# Designing a minibinder for colanic acid biosynthesis acetyltransferase

The target is a bacterial acetyltransferase involved in making colanic acid. The site is a largely helical surface of aromatic and aliphatic side chains, with a few polar and positively charged ones.

Target sequence: MELNIAENRNHLNYSRWIYVKRILWTFGKFFFRNSPRIAFGYRNTILRLFGAKIGKHVHIYSSTVIWFPWNLEIGDWSAIGEETLIYNLGKVTIGEKATVSHRVHVCAGTHDYTDPTLPLLRPEIRIGNQTWICANTFIGPDIEIGEGAVIGAGTVMVKDAEPWGVYAGNPAKYIKKRILKNE

Starting binder, 72 residues: DEDEDEDDFGLQLMAKSALPFLKKEKDPIIRELWTAFIALIGKKSPKAREYARDFLSSDPEESKDFQEFLSQ

Predicted structure:
Amino acid sequence: MELNIAENRNHLNYSRWIYVKRILWTFGKFFFRNSPRIAFGYRNTILRLFGAKIGKHVHIYSSTVIWFPWNLEIGDWSAIGEETLIYNLGKVTIGEKATVSHRVHVCAGTHDYTDPTLPLLRPEIRIGNQTWICANTFIGPDIEIGEGAVIGAGTVMVKDAEPWGVYAGNPAKYIKKRILKNE
Amino acid sequence: DEDEDEDDFGLQLMAKSALPFLKKEKDPIIRELWTAFIALIGKKSPKAREYARDFLSSDPEESKDFQEFLSQ
């Protein structure tokens, strides 16, 4: 049994309208990436133009890479750090008051490695409210990061994180419960 | 609503910034893509749409393309 790479490359993975939107997004991306660092509202406007659901007071930097804005939802008061890749072939939902730090990889796309044609899969990723995804973290496809979870720097997440859990490592392991101070 | 006003200001700024690129572009295919992009903005912002319509009014081909994209 062998791979059928030719059939994989010939498969039309998206509707023709999506391919047109991808071309136009190249133009929107130009304005996004060349905006002043402090122009958060402007970048949010660009993303909304392309179908993203962006809440109020969201901070996304110009060096952040968003693959498909129409597959992105971010709640109020959330932030996405510099050089983070939102690889959202599938829908990525980020809640309110969530912080995704710099150089994070949110990977909502994979291939079925058991099928010789390697078909594209676009499973969703859900990042809950009040989460903190620390720098250099990988968030794998088809997982949910529970509300209030903290994912330590450099972590590889390939399974769900429980609400208010602190996770670290590769593979990621539950470390402790996140406890907020009352002040 | 202040958020809607900020969004619309950003759309107007983007359209005003994009129109010179369309005018400078010599490749007819890339010019058409710029026009489609500006029409996308114009669908969301009546003020940006009116500005773009006026800006393009001197070129019948661009005006026609802009109106076609607006209707899609």

The binder's first helix runs from the target's Lys56 and Arg48 past Thr45 and Tyr42 to Phe31 and Phe30. Its second helix covers a patch that includes the target's Phe27, Phe31, Leu49 and Phe50. Each round makes one or more swaps in the running best binder. All structures and binding effects here are computed estimates that experiments would have to confirm.

## Round 1: F21R

What is F21R likely to do to binding?

Result: Likely diminish it.

The binder's Phe21, in the first helix, rests against the target's Phe30. Arginine keeps that contact, but a flexible, charged side chain is probably a poorer partner for this ring. The binder's Asp3 also loses its salt bridge to the target's Lys56. The starting design stays.

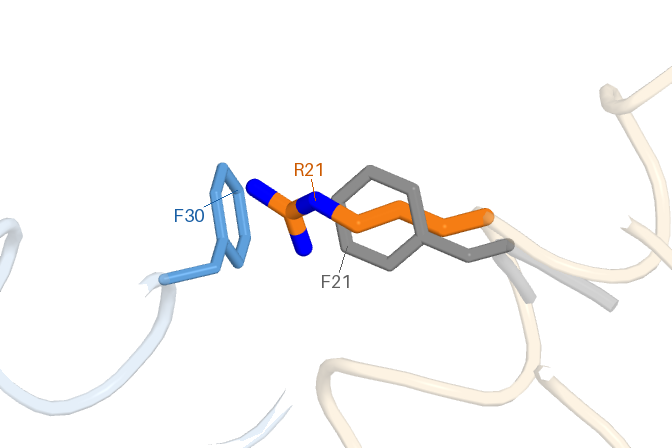
F21R, with the old side chain in gray, the new one in orange and the target's Phe30 in blue. Only one of the repeated predictions is pictured each time, with dashes for its possible hydrogen bonds; the text goes by what most predictions agree on, which may be fewer bonds.

## Round 2: S17N+L40M

Is predicted binding preserved, improved or reduced following S17N+L40M?

Result: Improved.

In the binder's first helix, Asn17 meets the target's Phe31, as serine does. In the second, Met40 takes over leucine's contacts with the target's Leu49 and Phe50. The binder's Phe21 now reaches Phe31 too. The longer side chains may fit more snugly, though neither swap can be credited alone. Both carry forward.

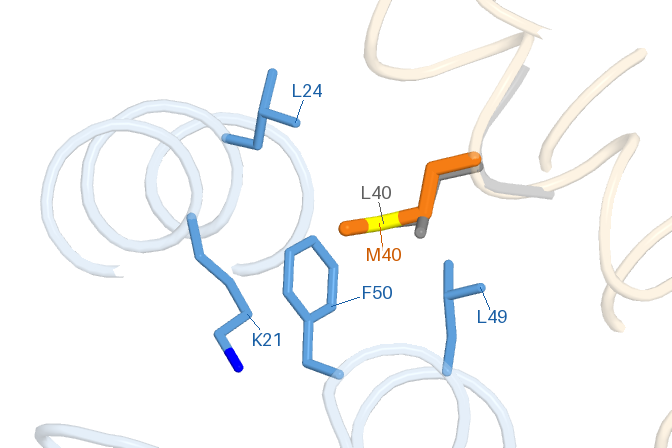
L40M beside the target's Lys21, Leu24, Leu49 and Phe50.

## Round 3: W34L

What does W34L do to predicted affinity?

Result: Reduces it greatly.

Trp34, in the binder's second helix, spans the target's Phe27 and Phe31, while leucine reaches only Phe27. Hydrophobicity alone seems insufficient here, and the broad indole ring probably matters because it covers both. The swap is dropped.

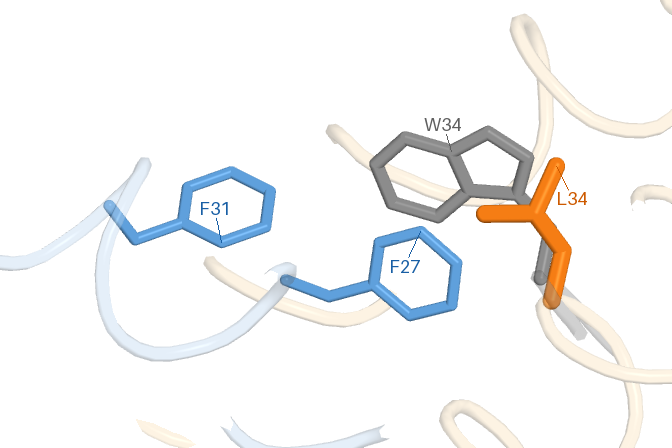
W34L beside the target's Phe27 and Phe31.

## Round 4: G10A+F37D

Is G10A+F37D expected to be neutral for binding?

Result: No, it is predicted to be very detrimental.

The binder's Gly10 only grazes the target's Tyr42 and Thr45, whereas its Phe37 nestles among the target's Phe27, Gly28, Phe31 and Phe50. The variant cannot be placed reliably, so its contacts are unknown. Putting a charge in that oily pocket is the likelier cause, but the swaps are not separated. Neither is kept.

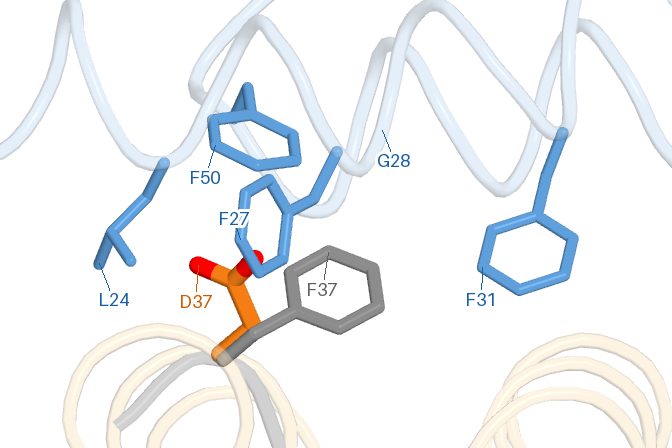
F37D, laid onto the earlier design's pose, among the target's Leu24, Phe27, Gly28, Phe31 and Phe50.

## Round 5: L13R+M14G

What impact does L13R+M14G have on modelled binding strength?

Result: It decreases sharply.

In the binder's first helix, Leu13 leans on the target's Tyr42, and Met14 touches the target's Phe31, Tyr42, Ile46 and Leu49. No dependable bound arrangement emerges for the variant. Glycine removes a side chain and tends to loosen helices, while arginine adds charge at a nonpolar contact, so either could contribute. Both are discarded.

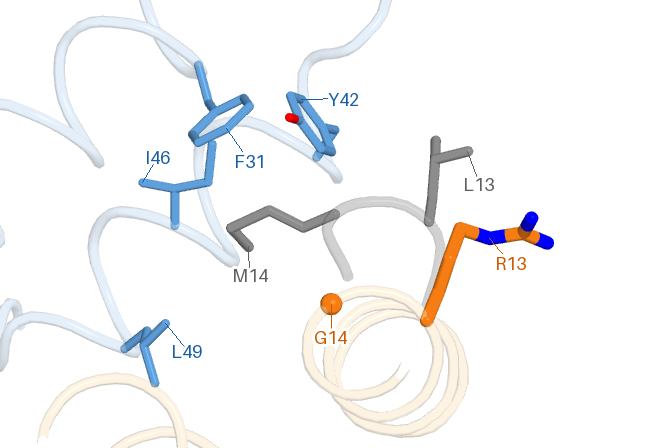
L13R+M14G beside the target's Phe31, Tyr42, Ile46 and Leu49.

## Round 6: G10N

What is G10N likely to do to binding?

Result: Likely enhance it.

Gly10, in the binder's first helix, has no side chain to offer. Asparagine lies against the target's Tyr42 and Thr45 and forms hydrogen bonds with Thr45 and the backbone of Gly41. A small amide appears well suited to this gap, where polar partners are within reach. G10N joins S17N+L40M in the running best.

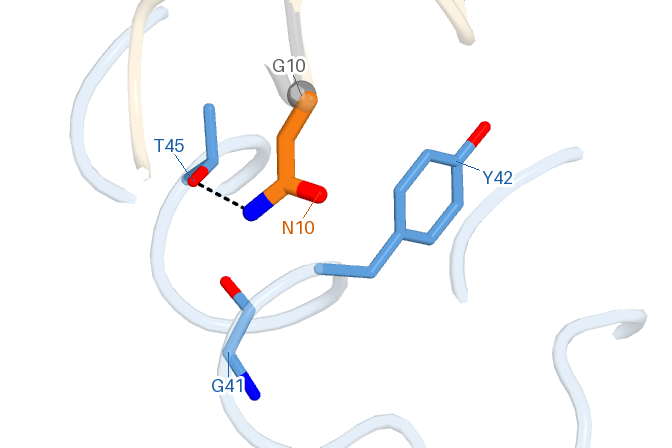
G10N beside the target's Gly41, Tyr42 and Thr45.

## Round 7: N17L

Is computed binding preserved, improved or reduced following N17L?

Result: Preserved.

In the running best, Asn17 now only brushes the target's Phe31 and Tyr42. Leucine settles against Phe31, but the binder's Met14 shifts from that ring to Tyr42, so gain and loss may cancel. Asn17 stays.

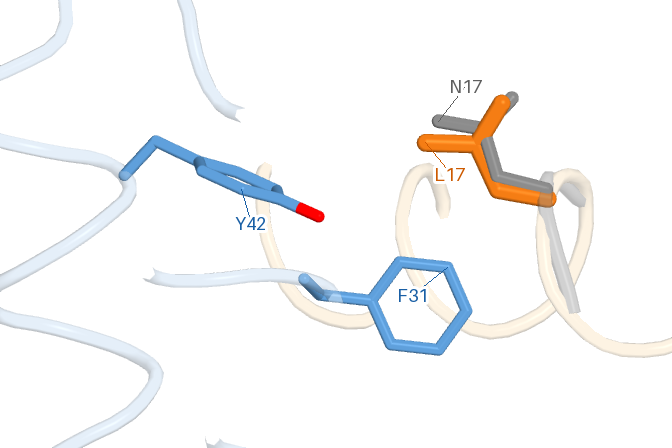
N17L beside the target's Phe31 and Tyr42.

## Round 8: D7N

What does D7N do to predicted affinity?

Result: Leaves it about the same.

Asp7, early in the binder's first helix, makes a hydrogen bond to the target's Thr45 and a salt bridge to its Arg48. Asparagine hydrogen bonds to both, and the binder's Glu2 takes up a salt bridge with Arg48. That compensation may make the charge at position 7 dispensable. Asp7 is retained.

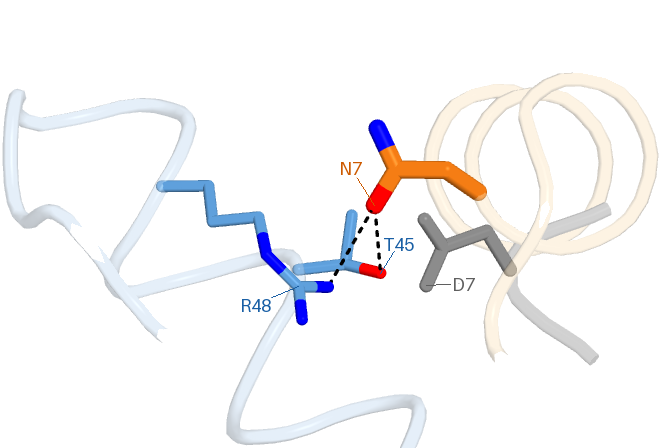
D7N beside the target's Thr45 and Arg48.

## Round 9: F37W

Is F37W neutral as far as modelled binding goes?

Result: No, it is strongly detrimental.

Tryptophan keeps all the partners of the binder's Phe37 and adds the target's Leu49. However, the binder's Leu13 loses the target's Tyr42, and its Met14 trades the target's Phe31 and Leu49 for Tyr42. The larger ring may overfill the pocket and disturb the first helix. Phe37 stays.

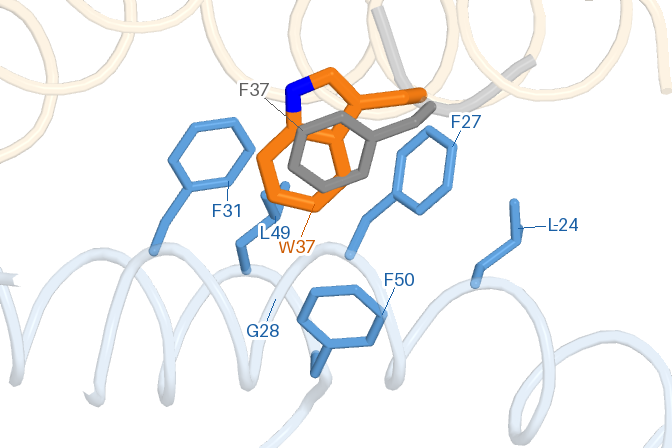
F37W among the target's Phe27, Gly28, Phe31, Leu49 and Phe50.

## Round 10: F21Y

How does F21Y affect predicted binding strength?

Result: It is essentially unaffected.

The binder's Phe21 touches the target's Phe30 and Phe31, while tyrosine touches only Phe30. Set beside the arginine result, this suggests that an aromatic ring against Phe30 is what counts, with room for a hydroxyl. The running best is unchanged.

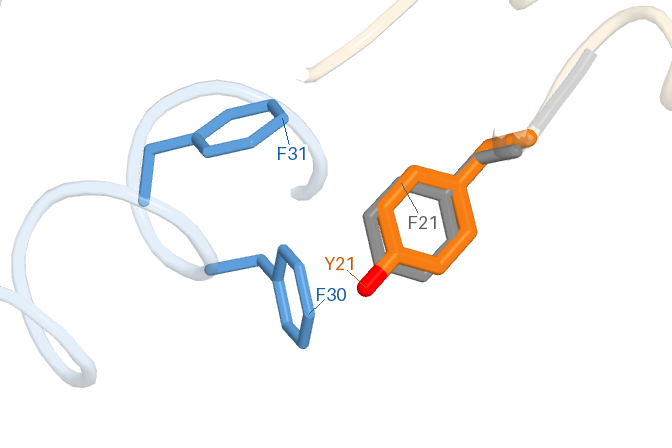
F21Y beside the target's Phe30 and Phe31.

## Round 11: F37H

What is F37H likely to do to binding?

Result: Likely diminish it a great deal.

Histidine at binder position 37 holds on to the target's Phe27 and Phe50 but loses Gly28 and Phe31. Its smaller, more polar ring probably underfills the pocket and gives up water with little in return. The swap is rejected.

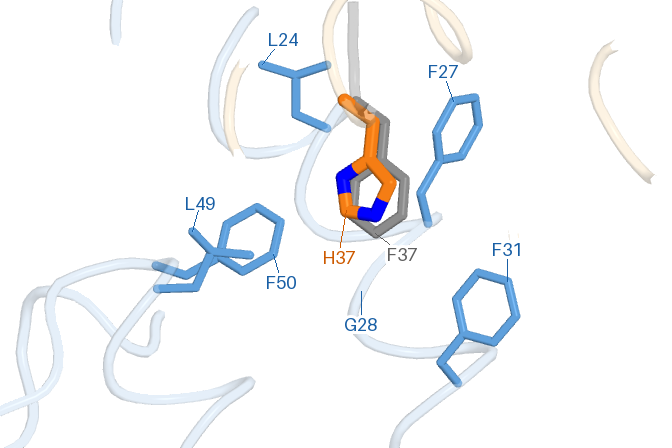
F37H among the target's Phe27, Gly28, Phe31 and Phe50.

## Round 12: M14Y+W34L

Is predicted binding preserved, improved or reduced following M14Y+W34L?

Result: Reduced.

Compared with methionine, the binder's Tyr14 gives up the target's Leu49, adds Tyr42 and Thr45, and hydrogen bonds to the target backbone at Tyr42 and Ile46. The binder's Leu34 again misses the target's Phe31. The setback is milder than for W34L alone, so tyrosine may partly compensate, although the running best has changed since that round. Neither swap is kept.

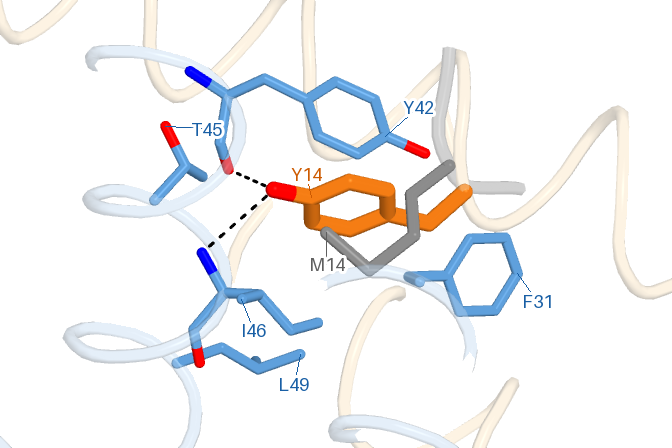
M14Y beside the target's Phe31, Tyr42, Thr45, Ile46 and Leu49.

## Round 13: A18N

What does A18N do to computed affinity?

Result: Reduces it substantially.

Ala18, in the binder's first helix, sets its methyl group against the target's Phe31. Asparagine hardly engages that ring, and the binder's Asn10 loses its hydrogen bond to the target's Gly41. A larger, polar group probably keeps the helix from seating closely. Ala18 stays.

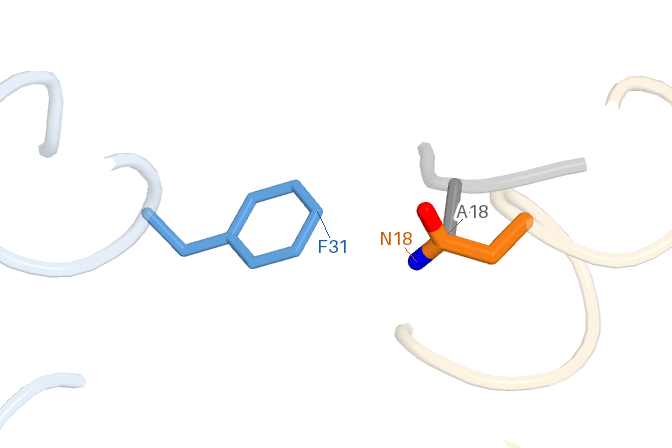
A18N beside the target's Phe31.

## Round 14: E6D

Is E6D expected to be neutral for binding?

Result: Yes, about neutral.

The binder's Glu6 skims the target's Gly41 and Thr45, and the shorter aspartate skims only Thr45. Nearby, the binder's Asp5 gains a hydrogen bond to the target's Asn44 and a salt bridge to Arg48, while its Asp3 leaves the target's Lys56. These peripheral contacts seem interchangeable. Glu6 is retained.

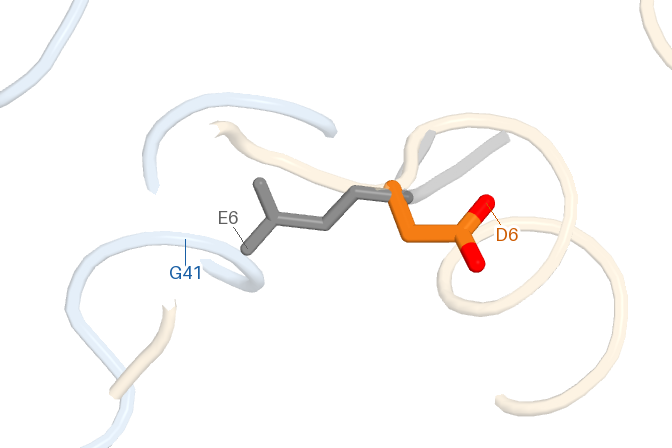
E6D near the target's Gly41.

## Round 15: E6N+F37Y

What impact does E6N+F37Y have on modelled binding strength?

Result: It is about unchanged.

The binder's Asn6 makes no lasting contact, while its Tyr37 keeps phenylalanine's partners on the target: Phe27, Gly28, Phe31 and Phe50. Preserving the six-membered ring probably preserves the fit, though neither swap is tested alone. The pair is not carried forward.

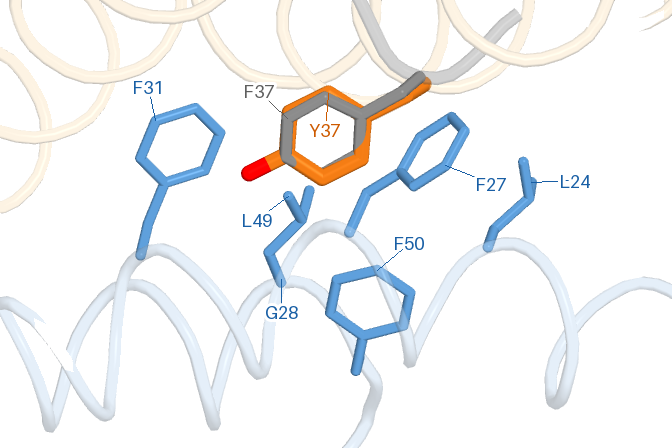
F37Y among the target's Phe27, Gly28, Phe31 and Phe50.

## Round 16: L11Y+F37V

What is L11Y+F37V likely to do to binding?

Result: Likely diminish it severely.

In the binder's first helix, Tyr11 keeps leucine's contacts with the target's Thr45 and Leu49. Valine at position 37 reaches only the target's Phe27, abandoning Gly28, Phe31 and Phe50. The vacated pocket is the more plausible cause, but a cost from Tyr11 cannot be excluded. Both swaps are dropped.

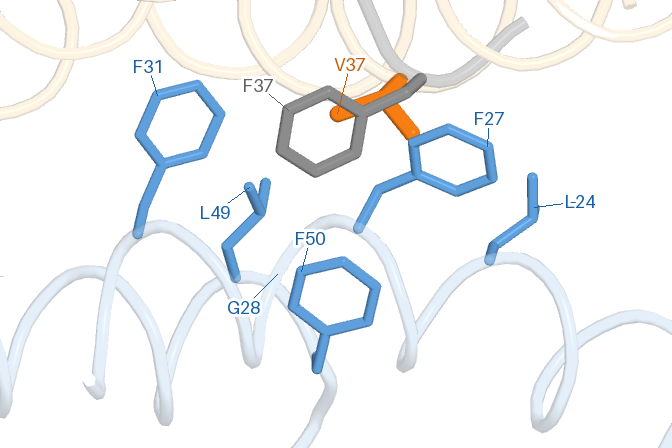
F37V among the target's Phe27, Gly28, Phe31 and Phe50.

## Round 17: M14L

Is predicted binding preserved, improved or reduced following M14L?

Result: Improved.

The binder's Met14 touches the target's Phe31, Ile46 and Leu49. Leucine keeps the first two and exchanges Leu49 for Tyr42. The binder's Asn17 also regains the target's Phe31 and forms a hydrogen bond with Tyr42. Being branched and less flexible, leucine may seat this stretch of helix more firmly. The swap is kept.

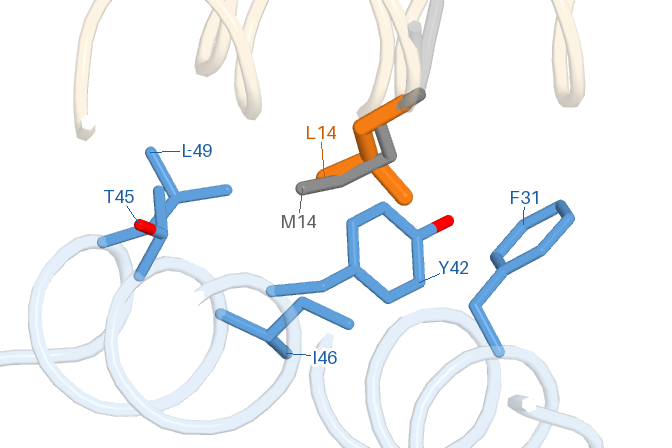
M14L beside the target's Phe31, Tyr42, Thr45, Ile46 and Leu49.

## The final design: G10N+M14L+S17N+L40M

The overall best carries these four swaps and is predicted to bind far better than the start, with a confidently modelled interface.

Final binder: DEDEDEDDFNLQLLAKNALPFLKKEKDPIIRELWTAFIAMIGKKSPKAREYARDFLSSDPEESKDFQEFLSQ

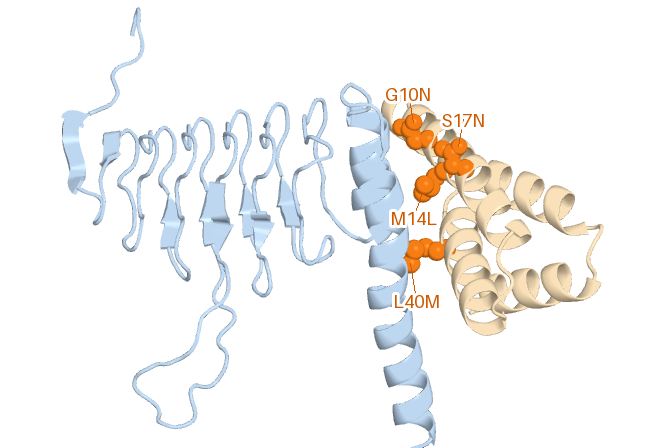
The whole final complex, with the target in pale blue, the binder in pale orange and the side chains that differ from the start as orange spheres.

## What this target wants from a binder

The predictions favor close hydrophobic packing around the target's Phe27 and Phe31. On the binder's second helix, that means a broad tryptophan at position 34 and phenylalanine, or apparently tyrosine, at 37. On the first, it means leucine at 14, a small alanine at 18 and an aromatic ring at 21.

Polar groups are favored where they find partners, most clearly the binder's Asn10 beside the target's Gly41 and Thr45. The binder's Asn17 and Met40 are supported as a pair, while positions 6 and 7 tolerate conservative polar swaps.

The predictions argue against shrinking the binder's Trp34, placing asparagine at 18 or arginine at 21, and stripping the hydrophobic side chains from 13 and 14 together. Above all, they discourage straying from phenylalanine's size and shape at position 37, where every variant with a bulkier, smaller or charged side chain fares far worse.